# Fitting an antibody to ribosomal protein uL24

The site on large ribosomal subunit protein uL24 from Methanocorpusculum labreanum poses a mixed chemical problem. Its strands carry acidic, basic and nonpolar side chains side by side, so a binder must cover greasy patches without burying charges that lack a partner.

Target sequence: MARISSTQPRKQRKFRYNAPIHTRGAFLHSPLASDLREKYGKRSFRVVTGDTVKVLRGEFKGIEGVVDGVDVKNTKVLVHGVYVKKANGEDVPRPLDPSKIMITKLNTKDAVRVARLEVKA

Starting antibody Fv: VH: QVQLVQSGAEVKKPGSSVKVSCKASGGTFSYLTISWVRQAPGQGLEYLGEVSMFSGYTNYNKKFKGRVTITADKSTSTAYMELSSLRSEDTAVYYCARLVRYTPPYYQYEDYWGQGTMVTVSS VL: DVVMTQSPLSLPVTLGQPASISCRSSQSLLDRFGDNYLNWFQQRPGQSPRRLIYKVSNRDSGVPDRFSGSGSGTDFTLKISRVEAEDVGVYYCMQDSPWSKTFGQGTKLEIK

The predicted pose of the binder on its target:
């Protein structure tokens, strides 16, 4: 366990610090749309790149788009089409809280995720 | 001031492939999605697919049965569309475009279209 | 797959008169939140297409207010209240889901 032969101090520290990030993954859950709730028996799920989401609140309410990225550290989601213009004319993304978006279509390219989706509560 | 500039016209034989480039300039492009749309002579518009310049995520029109490959190169701000196993029916002008699904209040988005690339498939 | 059908395909109009273009989808475009992702595009002769209207009725910046869109579900309409010479071109509707985009066949608007 030290196994990770990286119970060497360096790797042990990395492993311990990664645990908070793993735990913080729970904060990247977004509500599932009603048809997905019925299909999988879950009210929410962790959002990943490639999911389709709808923005539920805020100045971008109503945008439906594909998730371009997930910022685990800051618990933010990048949704395609959700960006603002800076003073210099540059478009930059406006990261959103997972609570402001609803998953309307799940990316099922990853078999591990599909297995998790199909686990009963 | 964002411009999408496409590669030049091409003449191809049936069965070969074509790769059209679409370079974005005059602004920031890291967060665009580039769509590809074609138009056969005298015909309407047909969507081929799209790519996110940020993530590389792609979506394709299933009618092309895997003949289309769309890629992005962030370092050059360039998207590519490759169509293989060309047929005479693939003769068309191929456009790249930034298409926005929704323009929220208080923000002005514009769609951007490349100039088009004529691809002629003939023996 | 969603099929978009426009009517008419050819629309000769006298300058100053109204024009109306119909677009019908094979499946409802109304999502579970009450939104319809249906856009209208204009292609003037020799030019790239240009979006006029998004999400049924919202005009893009710089689009004259003589253009309006309406509809819901499977039936949508683009209206031009008074046709001007610069309006000549082909008009397309497009359904715009996150997974696919489908254009109608186009309606060629001409001045008679």
């Amino acid at each position: 366990m030290a196994r990770i032969s990286s119970t060497q101090p360096r790797k042990q520290r990395k492993f311990r610090y990664n645990a908070p990030i793993h735990t913080r993954g729970a904060f990247l859950h977004s509500p599932l749309a009603s048809d997905l709730r019925e299909k999988y028996g879950k009210r929410s799920f962790r959002v990943v790149t490639g999911d389709t989401v709808k923005v539920l609140r805020g100045e971008f309410k109503g945008i439906e788009g594909v998730v371009d990225g997930v910022d685990v550290k800051n618990t933010k989601v990048l949704v395609h089409g959700v960006y603002v213009k800076k003073a210099n004319g540059e478009d930059v993304p406006r990261p959103l809280d997972p609570s402001k978006i609803m998953i309307t279509k799940l990316n099922t390219k990853d078999a591990v995720r599909v297995a998790r989706l199909e686990v009963k509560a | 001031q964002v411009q999408l500039v496409q590669s030049g016209a091409e003449v191809k034989k049936p069965g070969s492939s074509v790769k059209v480039s679409c370079k974005a300039s005059g602004g920031t492009f890291s967060y665009l999605t580039i769509s590809w749309v074609r138009q056969a002579p005298g015909q309407g518009l047909e969507y081929l697919g799209e790519v996110s310049m940020f993530s590389g995520y792609t979506n394709y029109n299933k009618k092309f049965k895997g003949r289309v490959t769309i890629t992005a190169d962030k370092s050059t701000s360039t998207a590519y569309m490759e169509l293989s196993s060309l047929r005479s029916e693939d003769t068309a002008v191929y456009y790249c475009a930034r298409l926005v699904r929704y323009t929220p209040p208080y923000y002005q988005y514009e769609d951007y279209w490349g100039q088009g690339t004529m691809v002629t498939v003939s023996s | 797959d969603v099929v978009m059908t426009q009517s008419p395909l050819s629309l000769p109009v006298t300058l100053g008169q109204p024009a109306s273009i119909s677009c019908r989808s094979s499946q409802s475009l109304l999502d579970r939140f009450g939104d319809n992702y249906l856009n209208w595009f204009q292609q003037r002769p020799g030019q790239s297409p240009r979006r006029l209207i998004y999400k049924v009725s919202n005009r893009d910046s710089g689009v004259p207010d003589r253009f309006s869109g309406s509809g819901s579900g499977t039936d949508f309409t683009l209206k031009i209240s008074r046709v001007e010479a610069e309006d000549v071109g082909v008009y397309y509707c497009m359904q715009d889901s996150p997974w696919s985009k489908t254009f109608g066949q186009g309606t060629k608007l001409e001045i008679k």

All structures and binding effects here are computed and, however believable, remain unmeasured. Antibody residues carry H: (heavy) or L: (light), target residues have no prefix, and numbering is sequential along each chain. Each variant is made from, and compared with, the best design so far.

## 1. H:Y31V/H:R101F

H:Y31V/H:R101F ranks lower and is dropped. It removes an aromatic ring from CDR-H1 and a positive charge from CDR-H3. Neither this variant nor the start can be placed reliably on the target, so contacts offer no explanation.

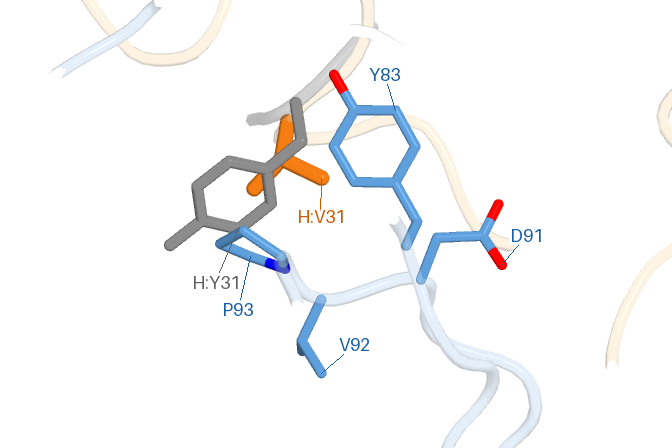
H:Y31V near Y83, D91 and P93, with the old side chain gray, the new one orange and target residues blue. These views use one predicted model apiece and draw its polar contacts as dashes; the text follows the consensus of the predictions, so the two can differ.

## 2. H:L32Y/H:T33Y

H:L32Y/H:T33Y is predicted to strengthen binding slightly and is kept. A defined pose emerges: in CDR-H1, H:Y33 hydrogen-bonds to D68 and lies against D68 and H80, while H:Y32 only grazes H80 and Y83. Tyrosine's ring and hydroxyl plausibly suit this mixed surface, though neither swap is tested alone.

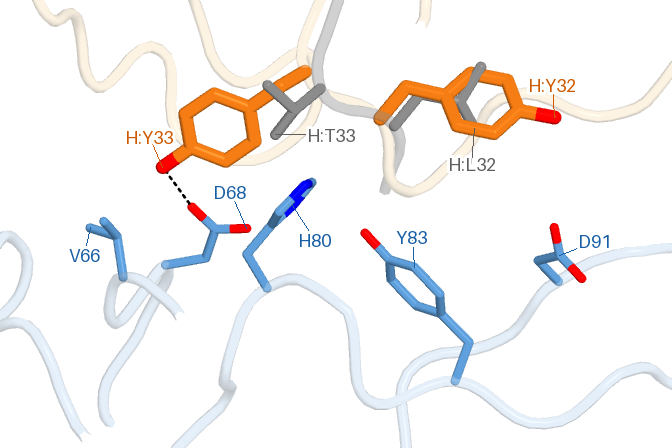
H:L32Y/H:T33Y with D68, H80 and Y83.

## 3. H:Y102F

H:Y102F is predicted to be tolerated, without gain. This CDR-H3 ring, previously against I63, now also reaches E64, G65, H80 and G81. Losing the H:S52 hydrogen bond to D68 and the H:R101 salt bridge to E64 may offset that packing. Tyrosine stays.

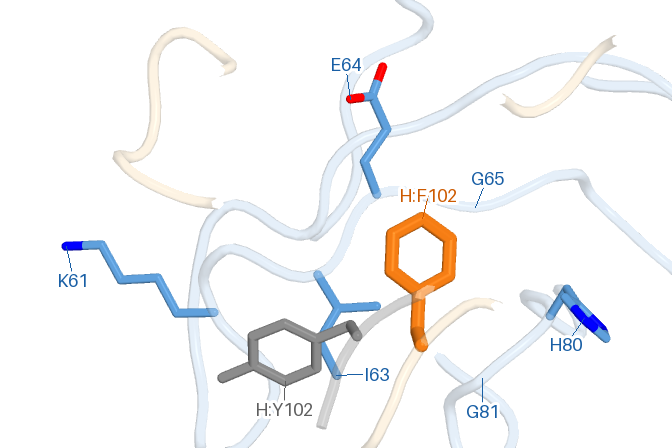
H:Y102F among I63, E64, G65, H80 and G81.

## 4. H:S30H/H:Y31T

H:S30H/H:Y31T ranks about the same and is not adopted. Beforehand, H:S30 in CDR-H1 hydrogen-bonds to the D91 backbone, and H:Y31 rests on Y83 and P93. The variant's placement is uncertain, so the fate of these contacts is unknown.

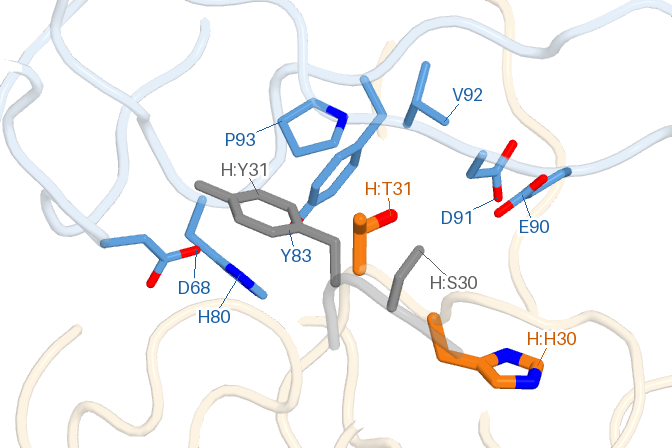
H:S30H/H:Y31T with Y83, D91 and P93.

## 5. H:F54Y/H:Y107V

H:F54Y/H:Y107V is predicted to be advantageous and carries forward. In CDR-H2, H:Y54 retains the L78 contact and adds D68, which may suit a more polar ring. In CDR-H3, valine gives up tyrosine's packing against K85 and merely brushes Y83. Meanwhile, H:S55 replaces H:Y33 as a hydrogen-bond partner of D68. Either swap could be responsible.

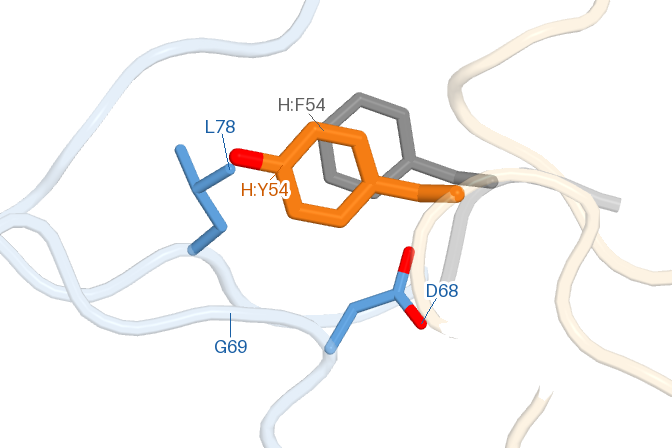
H:F54Y beside D68, G69 and L78.

## 6. H:R98Y/H:Y109K

H:R98Y/H:Y109K is predicted to weaken binding and is discarded. CDR-H3 loses the H:R98 salt bridge to D91, and the incoming tyrosine finds no lasting partner. H:K109 pairs with E90 but forfeits packing and a hydrogen bond with Y83. The pose changes too, and the new charge pair apparently fails to compensate.

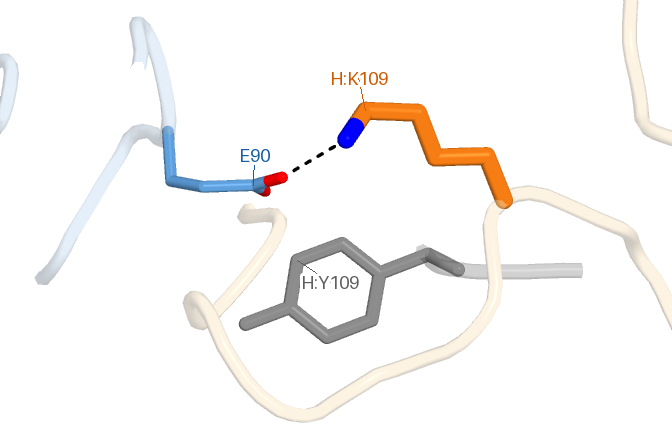
H:Y109K near E90, with the old binder laid onto the new pose.

## 7. H:Y31T/H:Y54F

With H:Y31T/H:Y54F the design ranks lower, so both tyrosines stay. Local contacts explain little: H:T31 still meets Y83 and P93 and adds V92, while H:F54 retains D68 and L78. The cost may lie elsewhere, since the H:S55 hydrogen bond to D68 and the L:D31 salt bridge to K54 disappear, although other hydrogen bonds form.

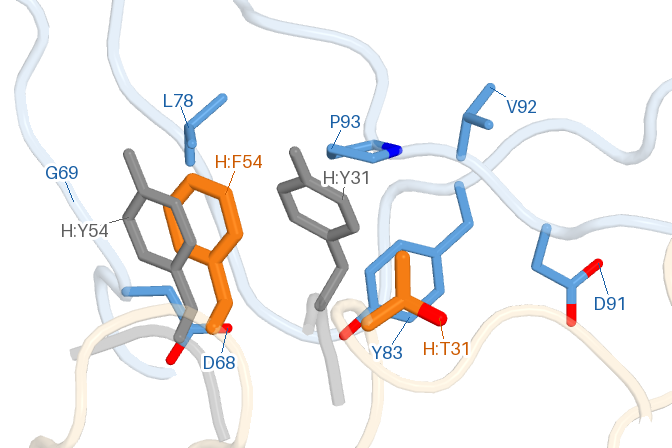
H:Y31T/H:Y54F with D68, L78, Y83 and P93.

## 8. H:G27R/H:S55N

H:G27R/H:S55N is predicted to be damaging and is dropped. Beforehand, H:G27 in CDR-H1 has no stable contact, whereas H:S55 in CDR-H2 hydrogen-bonds to the backbone and side chain of D68. Afterward, no reliable pose emerges. Asparagine may fit serine's niche poorly, or arginine may disturb a loop that relies on glycine's flexibility.

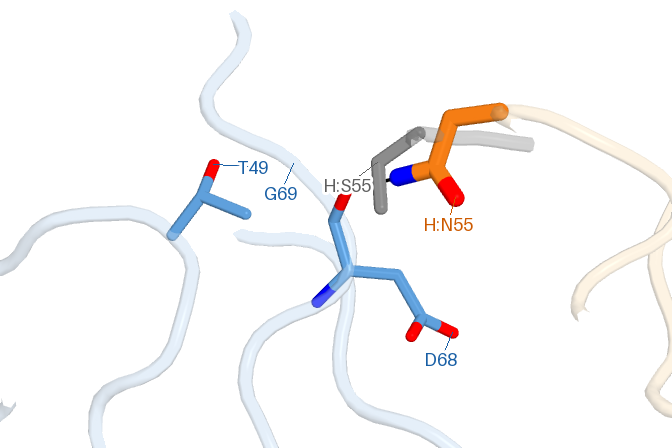
H:S55N near T49, D68 and G69.

## 9. H:Y57I/H:V100K

H:Y57I/H:V100K ranks higher and becomes the best design so far. In CDR-H2, tyrosine lies against G50 and V66, whereas isoleucine meets T49 and V66, whose methyl groups plausibly suit a branched hydrocarbon. Neither H:V100 nor H:K100 in CDR-H3 makes a persistent contact here, but the lysine may still contribute.

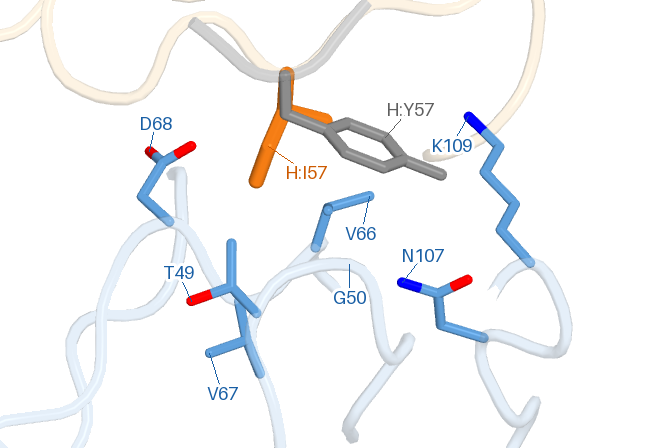
H:Y57I beside T49, G50 and V66.

## 10. H:S55H/H:N59G

H:S55H/H:N59G leaves the ranking essentially unchanged and is not kept. Histidine preserves serine's hydrogen bond to D68 and also touches T49, which may explain the tolerance. The other CDR-H2 position engages nothing steadily either way. The pose shifts, costing some light-chain packing and bringing H:K100 near the like-charged K85.

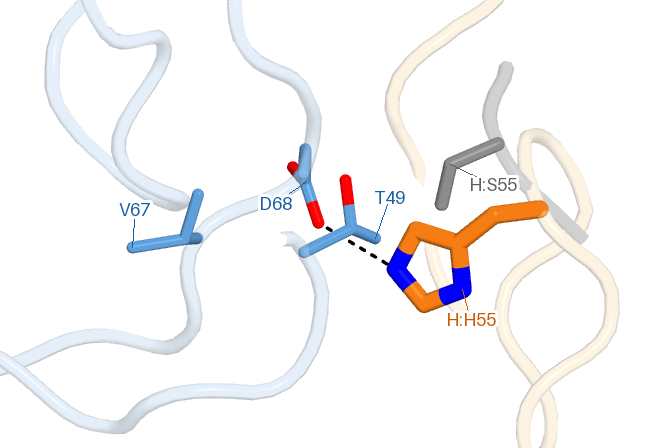
H:S55H with T49, V67 and D68.

## 11. H:T28L/H:Y33T

Weaker binding is predicted for H:T28L/H:Y33T, so these CDR-H1 swaps are set aside. Leucine touches E90 as threonine does, and H:T33 keeps the H80 contact while adding hydrogen bonds to it. These contacts do not explain the decline: more hydrogen bonds need not mean a better design.

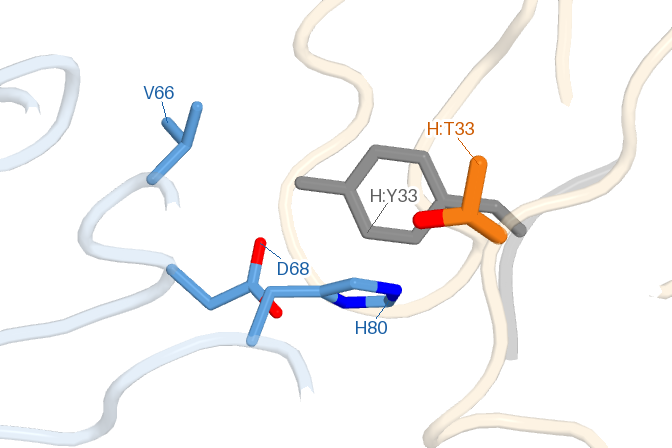
H:Y33T near V66, D68 and H80.

## 12. H:T58D

H:T58D is predicted to be neutral and is not carried forward. In CDR-H2, a glancing contact with K109 becomes a salt bridge. However, H:S55 loses its hydrogen bond to D68 and L:D31 its salt bridge to K54, perhaps cancelling the benefit.

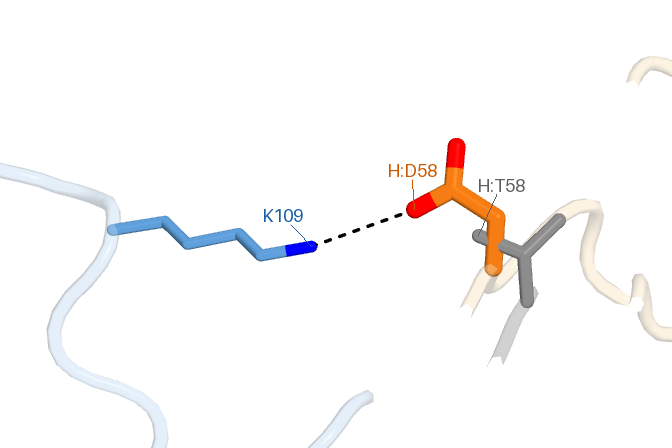
H:T58D beside K109.

## 13. L:D60A

L:D60A is predicted to strengthen binding greatly and is kept. Neither aspartate nor alanine at this CDR-L2 position holds a target contact. In the heavy chain, H:Y31 gains packing against D68 and hydrogen bonds to D68 and the V79 backbone. The effect therefore seems indirect, perhaps through net charge or loop positioning, but the contacts do not reveal how.

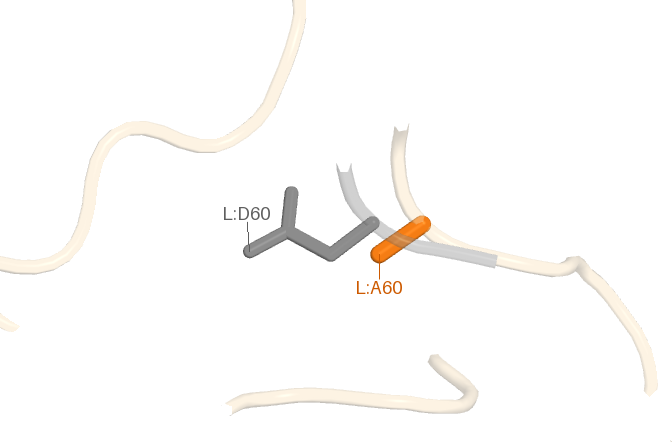
L:D60A, with no target residue close enough to draw.

## 14. H:I57N

H:I57N ranks far lower, and isoleucine stays. Asparagine is similar in size but polar, and the packing against T49 and V66 vanishes. Nearby, H:S52 and H:S55 lose their hydrogen bonds to D68, suggesting that the nonpolar contact helps seat CDR-H2.

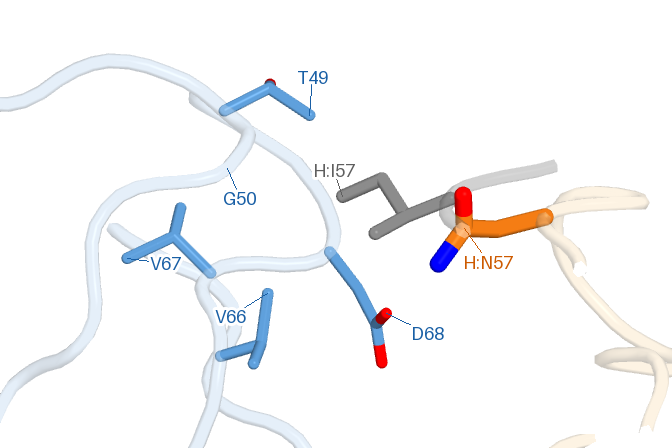
H:I57N with T49, V66 and D68.

## What this target wants

The overall best design is variant 13, which ranks far higher than the start and has a moderately confident predicted interface. It carries H:L32Y/H:T33Y/H:F54Y/H:Y57I/H:V100K/H:Y107V/L:D60A.

Final sequence: VH: QVQLVQSGAEVKKPGSSVKVSCKASGGTFSYYYISWVRQAPGQGLEYLGEVSMYSGITNYNKKFKGRVTITADKSTSTAYMELSSLRSEDTAVYYCARLKRYTPPYVQYEDYWGQGTMVTVSS VL: DVVMTQSPLSLPVTLGQPASISCRSSQSLLDRFGDNYLNWFQQRPGQSPRRLIYKVSNRASGVPDRFSGSGSGTDFTLKISRVEAEDVGVYYCMQDSPWSKTFGQGTKLEIK

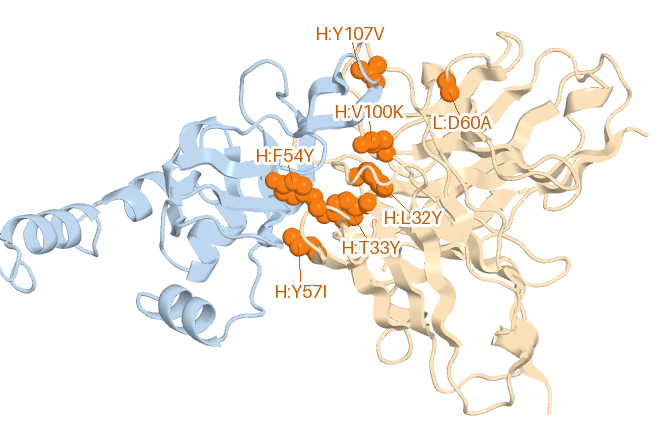
The final complex, with the target pale blue, the binder pale orange and side chains that differ from the start as orange spheres.

The predictions favor hydrogen-bond donors around D68, supplied by H:Y31, H:Y33, H:S52 and H:S55. Beside them they favor nonpolar packing: H:I57 against T49 and V66, H:Y54 against L78, and the CDR-H1 rings against H80, Y83 and P93. An aromatic ring covers I63, and phenylalanine serves about as well as H:Y102.

Complementary charges complete the modelled interface. H:R98 and, in the final model, H:K100 pair with D91, H:E110 with K85, and L:D31 with K54. Away from the contact surface, L:A60 is strongly preferred to aspartate.

The clearest thing to avoid is polar asparagine in place of H:I57. Paired swaps also caution, less decisively, against replacing H:R98, H:Y33 or H:Y54. The predictions give no advantage to an extra salt bridge or broader packing when it comes, as in variants 3 and 12, at the expense of existing polar contacts.